The target was the head-tail adaptor from Palleronia aestuarii, possibly a single domain of it.

Target sequence: MKNVRLTRPLILERADRLPDGAGGFSETWEALGVLWADVAPRAGRQMAAPVATVSQMSYRIMVRGAPQSSPQRPVPGQRFRDGARVFHIRAVTEAAPLAHFLICFCDEEVAA

Starting nanobody, numbered sequentially along the chain: EVQLVESGGGLVQAGGSLRLSCVASGIESLSYKMAWYRQPPGNERDWVATITRGGNKYADSVKGRFTVSRDNAKNTLYLQMNSLEPEDTATYYCWDLKKEIWGQGTLVTVSS

The predicted pose of the binder on its target:
Amino acid sequence: MKNVRLTRPLILERADRLPDGAGGFSETWEALGVLWADVAPRAGRQMAAPVATVSQMSYRIMVRGAPQSSPQRPVPGQRFRDGARVFHIRAVTEAAPLAHFLICFCDEEVAA
Amino acid sequence: EVQLVESGGGLVQAGGSLRLSCVASGIESLSYKMAWYRQPPGNERDWVATITRGGNKYADSVKGRFTVSRDNAKNTLYLQMNSLEPEDTATYYCWDLKKEIWGQGTLVTVSS
Repeated sequence: MKNVRLTRPLILERADRLPDGAGGFSETWEALGVLWADVAPRAGRQMAAPVATVSQMSYRIMVRGAPQSSPQRPVPGQRFRDGARVFHIRAVTEAAPLAHFLICFCDEEVAA
Repeated sequence: EVQLVESGGGLVQAGGSLRLSCVASGIESLSYKMAWYRQPPGNERDWVATITRGGNKYADSVKGRFTVSRDNAKNTLYLQMNSLEPEDTATYYCWDLKKEIWGQGTLVTVSS
């Protein structure tokens, strides 16, 4: 029985840090694959923002479950991207009793 | 503009085999990172296999039965599907992970 609608394609990305040739690093994001997701805002809130007045919206992003060894399994520190929208993954848990889904707790990056 | 074109789909009986192809149109080469996805009827698109220079990865449901490969001289990505089961029925898409483009899909129907 389907009670989750995984209709929104999101690109799963991993951060890579590469030397920039000037003694520092540049951070790039490498696409790992596309996951179909149910994207819902979490109730309750504007996060405590830094002084720079950036608001972050929290989201629950549900995707199909994957084995721990799968390169398509989201982990904290990765992100989802939907065009210009970016959702940083903070935590991942299995959805009980559904067992076949993962819930990714994400913060949306707001452009400065 | 680059387009990906899948071919090789069709009707096959359970236990049979098919080989799918994916080519890039125009003068563009396929990226080093390519993937196959499939969309069963009434469901979301699921990951099947990824090929990179570092190796190939497969969804658990197809390991041992499907093989992804490429022929760079022909600029073609392949998916060899053996021991097909009715649950393999889907539209199969190739995905270029770097260019972030999809093909139009090729339908595979596996009859019992």

All structures and binding effects described here were predicted by computation, and none was measured in a laboratory.

The first variant carried W95H in the binder's CDR3, where the tryptophan had packed against target V34. The predicted effect was strongly negative, and the starting design remained the running best. The variant could not be placed on the target with confidence. Histidine is smaller and more polar than tryptophan, so it probably could not supply the broad nonpolar face that had covered the valine.

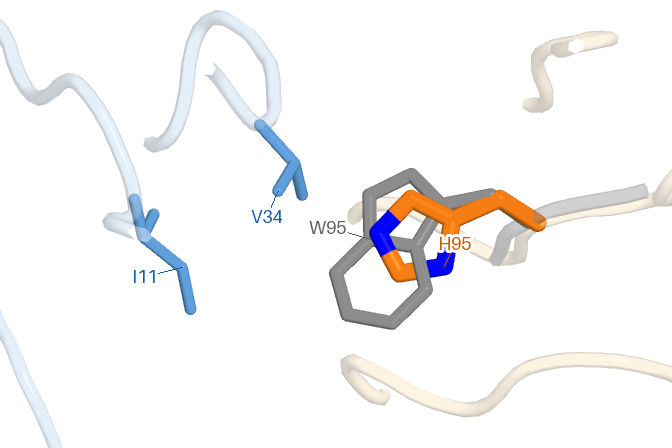
Close-up of W95H near target I11 and V34, with the variant overlaid on the earlier pose, the old side chain in gray, the new one in orange and target residues in blue. Here and below, any dashes link polar atoms that lie close in one sampled model; a bond that most other predictions lack is treated as absent in the text.

N56Q lengthened a CDR2 side chain that had no stable contact with the target. The predicted effect was neutral, and the substitution was not kept. Glutamine made no lasting contact either, and it preserved the amide chemistry of asparagine.

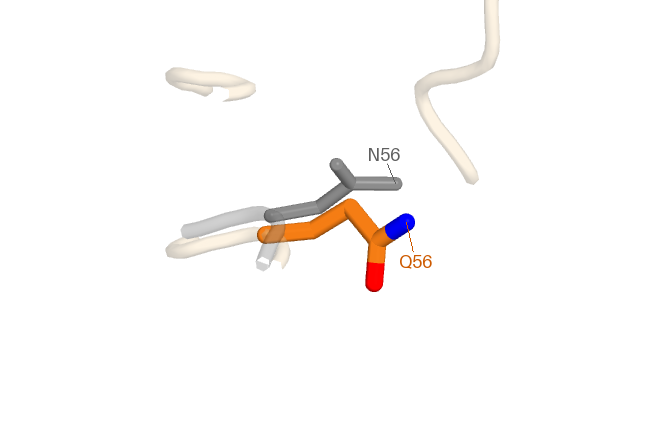
Close-up of N56Q, with no target residue near enough to be drawn.

Next door in CDR2, K57M replaced a lysine that lay against target P71. Here the predicted effect was positive, and the variant became the running best. Methionine kept the proline contact, while binder K33 gained a hydrogen bond to the backbone of target A31. A proline ring offers a nonpolar surface and nothing to pair with a charge, so an uncharged side chain of similar length was plausibly a better partner.

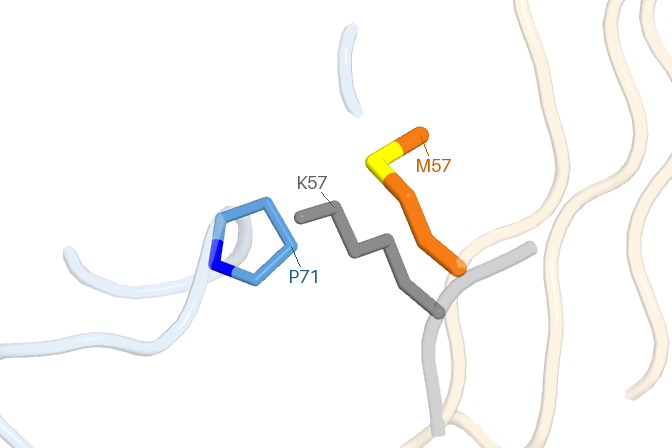
Close-up of K57M with target P71.

The next variant combined K33R in CDR1 with L97A and E100L in CDR3. K33 had formed a salt bridge with target E30 as well as its hydrogen bond to A31, and L97 had rested on that same alanine. E100 had packed on target I11 and paired with R81, but also sat near the like charge of E13. Together the substitutions had a positive predicted effect, and all three entered the running best.

R33 kept the E30 salt bridge, lost the backbone hydrogen bond and packed on target L32, although it came close to the positive charge of target R14. A97 only grazed A31, and L100 stayed on I11 without either charge interaction. Elsewhere, binder W95 spread onto target A31 and L32, and binder Y37 gained a hydrogen bond to target Q72. The set may have improved the nonpolar fit along this stretch of the target, but no single substitution could be credited.

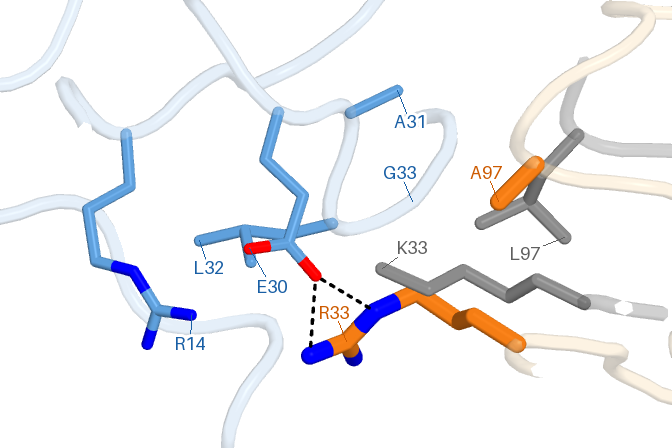
Close-up of K33R and L97A with target R14, E30, A31, L32 and G33.

G54E added an acidic side chain at a CDR2 position that had not engaged the target. Its predicted effect was negligible, so the glycine stayed. The glutamate found no steady partner in this model.

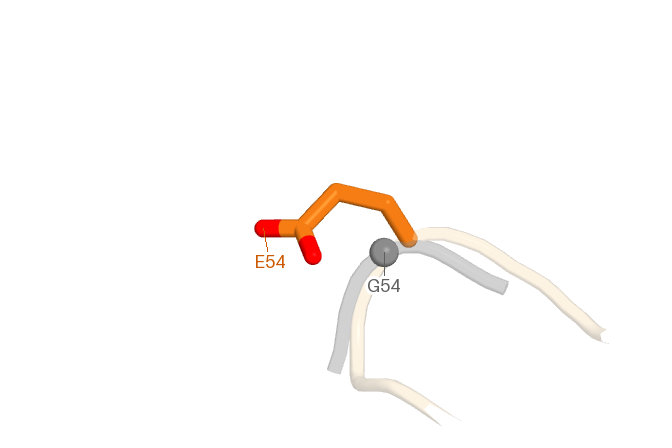
Close-up of G54E, with no target residue within drawing range.

T52S removed a methyl group from another CDR2 residue with no consistent target contact. The predicted effect proved positive, and S52 was carried into the running best. Serine did not engage the target either, so the contacts did not explain the gain. An indirect influence on the shape of the loop was one possibility.

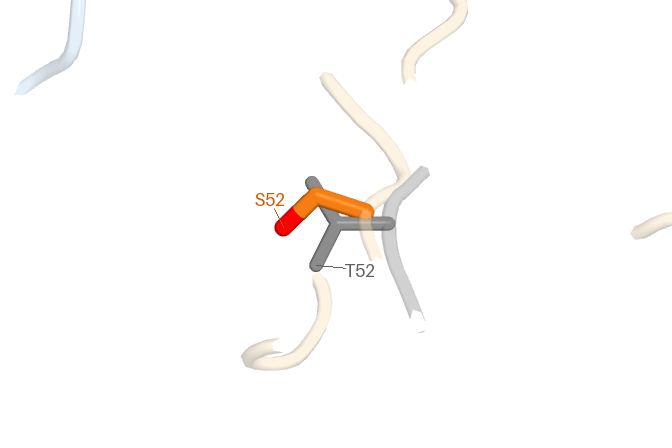
Close-up of T52S, with no target residue close enough to be shown.

G54E was then tried in the design containing S52, where the glycine still made no stable contact with the target. The predicted effect was neutral, and the running best did not change. This time the glutamate formed a salt bridge with target R14, and binder A97 packed on target A31. An exposed charge pair competes with water, which may be why a favorable-looking contact brought no net benefit.

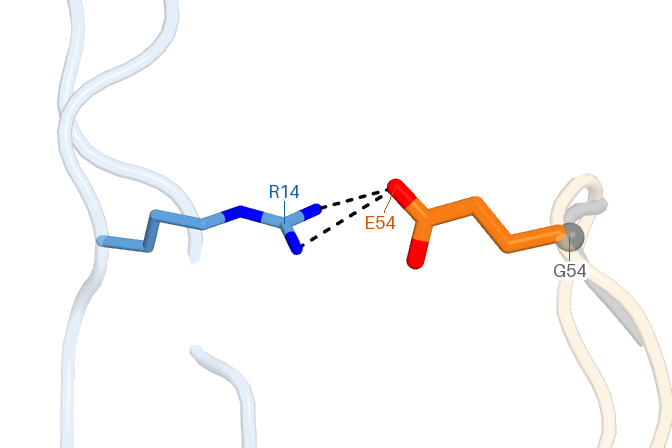
Close-up of G54E with target R14.

M57I changed the binder methionine that by now lay across target S70 and P71. The predicted effect was negative, and methionine was retained. Isoleucine reached P71 but no longer S70. It is shorter and branches next to the backbone, so it may have fitted this loop less comfortably. Nonpolar character alone did not seem to be enough at this position.

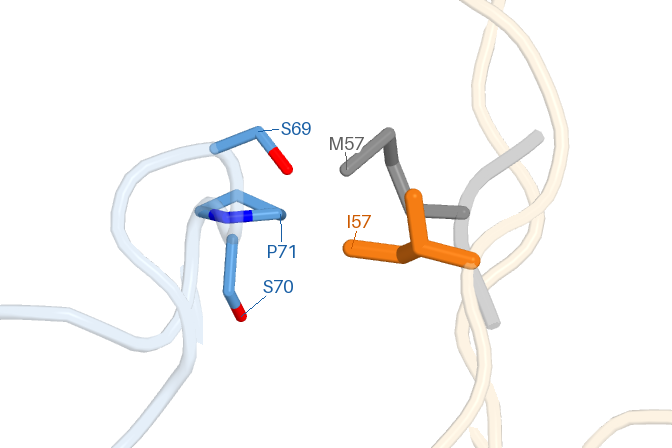
Close-up of M57I with target S69, S70 and P71.

T50I altered a CDR2 threonine that only brushed target P71. This substitution had a strongly negative predicted effect and was discarded. Isoleucine packed on target P71 and Q72, and binder R33 gained a hydrogen bond to the backbone of target L32, so the contacts alone would have suggested an improvement. The cost may have come from losing the threonine hydroxyl or from crowding the target loop.

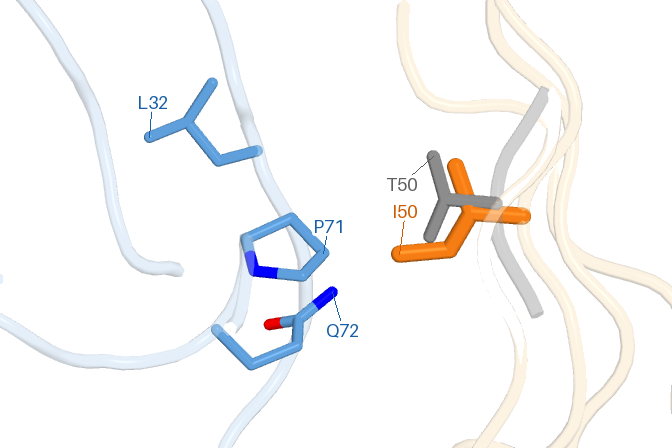
Close-up of T50I with target L32, P71 and Q72.

R33Y, M57R and L100M were introduced together. In the running best, R33 paired with target E30 and packed on L32 while lying near R14, M57 covered S70 and P71, and L100 sat on I11. The combined predicted effect was strongly negative, and none of the three was kept. No reliable binding arrangement emerged. Tyrosine could not form the salt bridge, arginine returned a positive charge to the position facing the proline, and methionine was more flexible than the leucine it replaced. Any of these could have contributed.

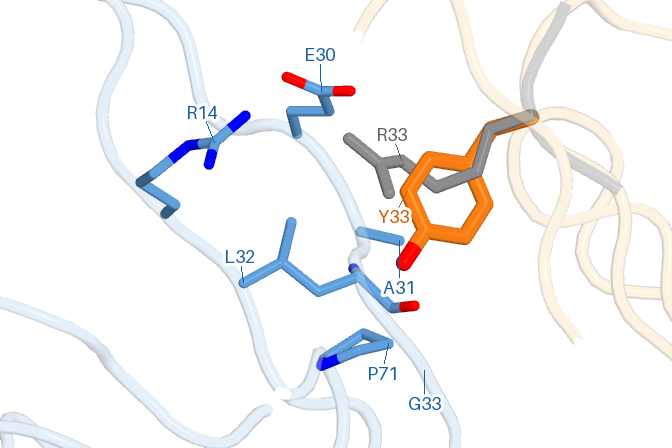
Close-up of R33Y near target R14, E30, A31, L32, G33 and P71, with the variant overlaid on the earlier pose.

T50V exchanged the binder threonine at the edge of target P71 for a residue of almost the same shape. The predicted effect was again strongly negative, leaving T50 in place. Valine made only a glancing contact with target Q72, while binder R33 gained the hydrogen bond to the L32 backbone and no longer lay close to target R14. Because valine essentially swaps a hydroxyl for a methyl group, bulk was an unlikely explanation. The results with isoleucine and valine both pointed to a role for the hydroxyl, perhaps within the binder itself.

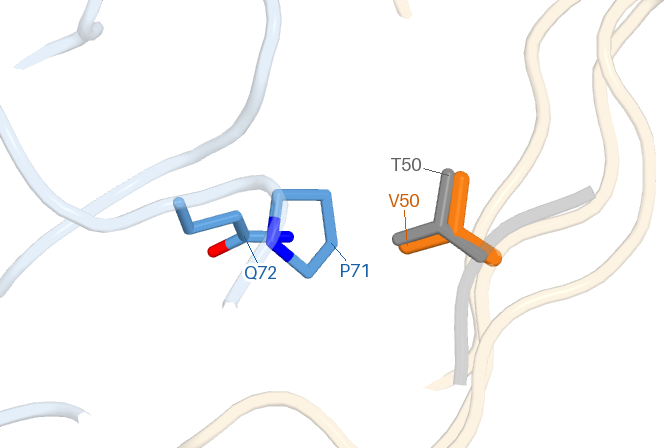
Close-up of T50V with target P71 and Q72.

A97L restored the original CDR3 leucine in place of an alanine that made slight contact with target A31. For this reversal the predicted effect was strongly negative, and alanine was retained. The modelled complex no longer had a dependable pose. Leucine had been accommodated in the starting design, so the problem probably depended on its new surroundings. With binder R33 and W95 now on target L32, and W95 also on A31, there may have been too little room for it.

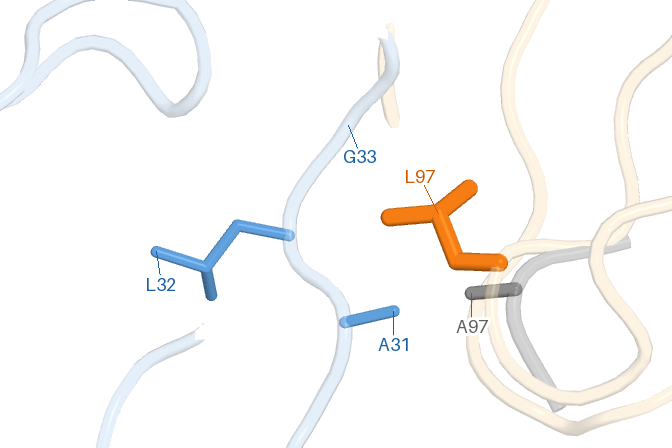
Close-up of A97L near target A31, L32 and G33, with the variant overlaid on the earlier pose.

W95T replaced the binder tryptophan, whose contact now ran along target A31, L32, G33 and V34. A strongly negative predicted effect followed, and the running best stood. As with histidine, the variant had no convincing placement on the target. A glycine such as G33 leaves the backbone open to a flat ring, and neither smaller replacement was likely to cover that stretch as tryptophan did.

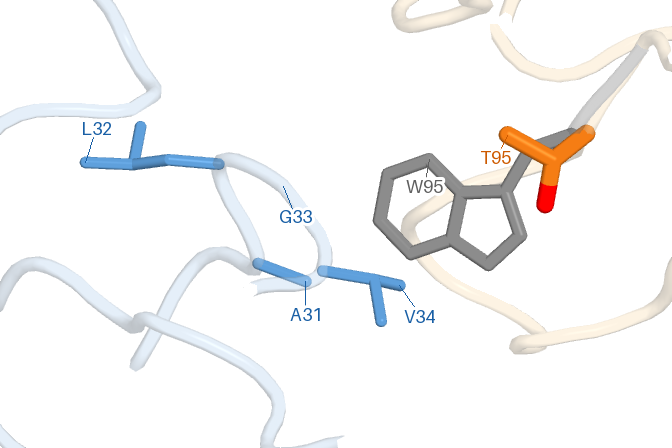
Close-up of W95T near target A31, L32, G33 and V34, with the variant overlaid on the earlier pose.

N56L put a nonpolar side chain in place of the CDR2 asparagine, which still had no steady partner on the target. The predicted effect was negative, so the substitution was dropped. Leucine also stayed clear of the target, and the contacts gave no explanation. Since glutamine had been tolerated, the position may have preferred a polar group facing the solvent.

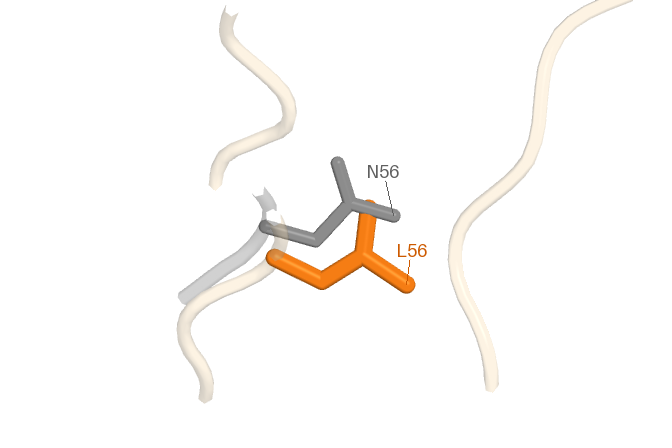
Close-up of N56L, with no target residue near enough to appear.

L100S shortened the CDR3 side chain that packed against target I11. Its predicted effect was negative, and leucine stayed. Serine hardly reached the isoleucine, and although binder E44 picked up a contact with target L6, this did not compensate. The likely cause was the loss of nonpolar packing on I11. This supported keeping a sizeable side chain here, without showing how much E100L had contributed to the earlier gain.

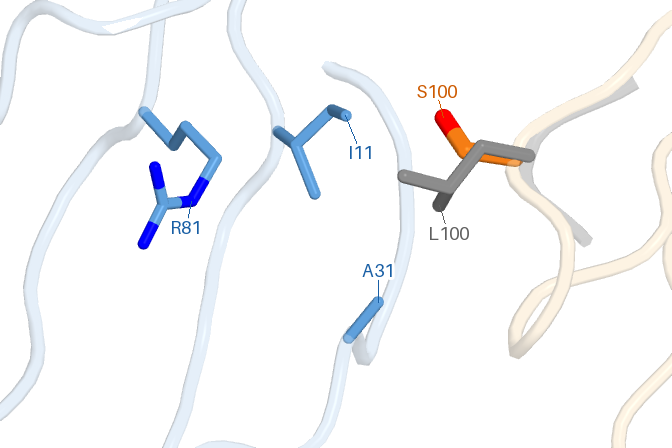
Close-up of L100S with target I11, A31 and R81.

M57H placed a ring at the binder position where methionine touched target S70 and P71. The predicted effect was positive, and this variant became the running best. Histidine packed on P71 without the S70 contact. Isoleucine had lost that contact too, so touching S70 could not by itself explain the preferences here. Flat aromatic rings often stack well against proline, and a mostly uncharged histidine may have offered a better face than lysine, methionine or isoleucine.

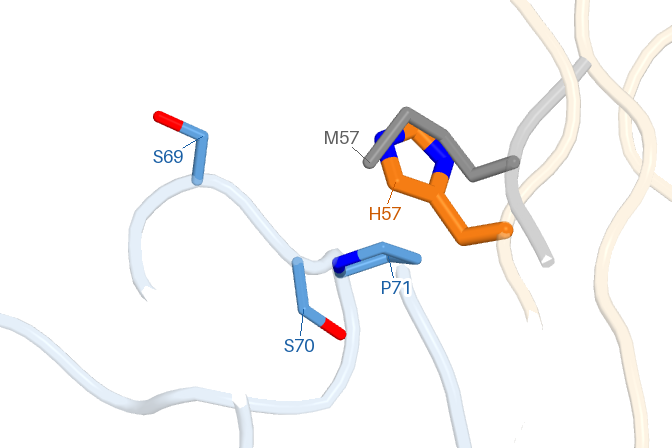
Close-up of M57H with target S69, S70 and P71.

L30K introduced a charge in CDR1, replacing a leucine that had no persistent target contact. The predicted effect was essentially nil, and the substitution was not adopted. Lysine likewise formed no stable contact, consistent with a position outside the interface.

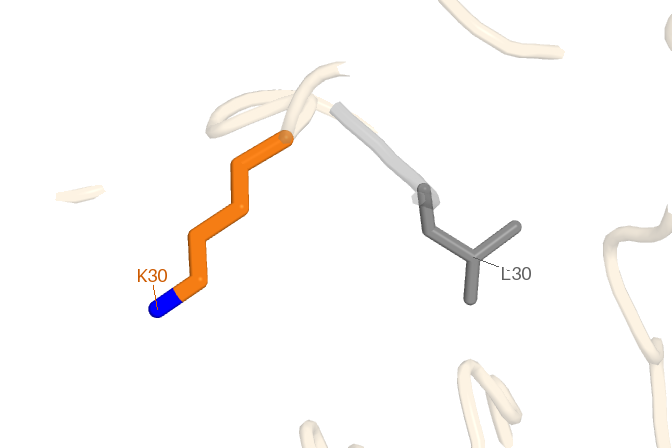
Close-up of L30K, with the old binder overlaid on the new pose and no target residue near enough to be drawn.

N56Q was revisited beside the new H57, with the asparagine still making no regular contact with the target. Once more the predicted effect was neutral, and asparagine remained. Glutamine did not engage the target in this setting either, suggesting that the two amides were interchangeable.

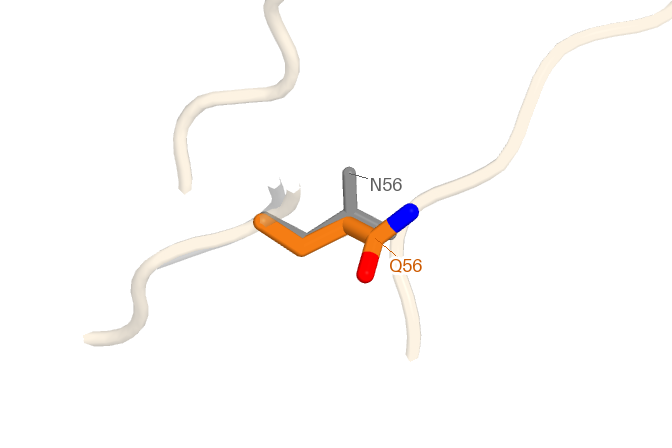
Close-up of N56Q, with no target residue close enough to be drawn.

The best design overall was the M57H variant, which differed from the starting nanobody by K33R, T52S, K57H, L97A and E100L. Its predicted binding was far better than that of the start, and its interface was modelled with confidence.

Final sequence: EVQLVESGGGLVQAGGSLRLSCVASGIESLSYRMAWYRQPPGNERDWVATISRGGNHYADSVKGRFTVSRDNAKNTLYLQMNSLEPEDTATYYCWDAKKLIWGQGTLVTVSS

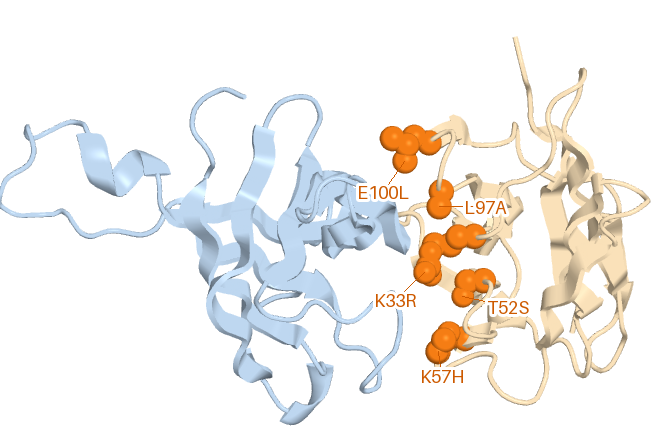
The whole final complex, with the target in pale blue, the binder in pale orange and the side chains that differ from the start as orange spheres.

Taken together, the predictions favored close packing over the target's strand from A31 to W36. Binder W95 covered L32, G33 and V34, and appeared to need its large aromatic ring. Beside it, R33 packed on target L32 and a small A97 fitted against A31, while L100 supplied a nonpolar partner for I11. The framework carried much of the remaining interface, although it was never varied. Binder Y37 and W102 lay on target V34 and W36, Y37 also hydrogen-bonded to the V34 backbone, and E44 and R45 packed on W36.

At the target loop containing P71 and Q72, the predictions favored histidine at binder position 57 and threonine at 50 against the proline, with binder W47 on the glutamine. They also favored serine at 52, despite its lack of direct contact. Salt bridges seemed less important: those present at the start were absent from the final model, and a new one to target R14 brought no gain.

The substitutions to avoid, according to the predictions, were smaller residues at binder position 95, leucine at 97 in the improved design, serine at 100, isoleucine or valine at 50, isoleucine or a return to lysine at 57, and leucine at 56.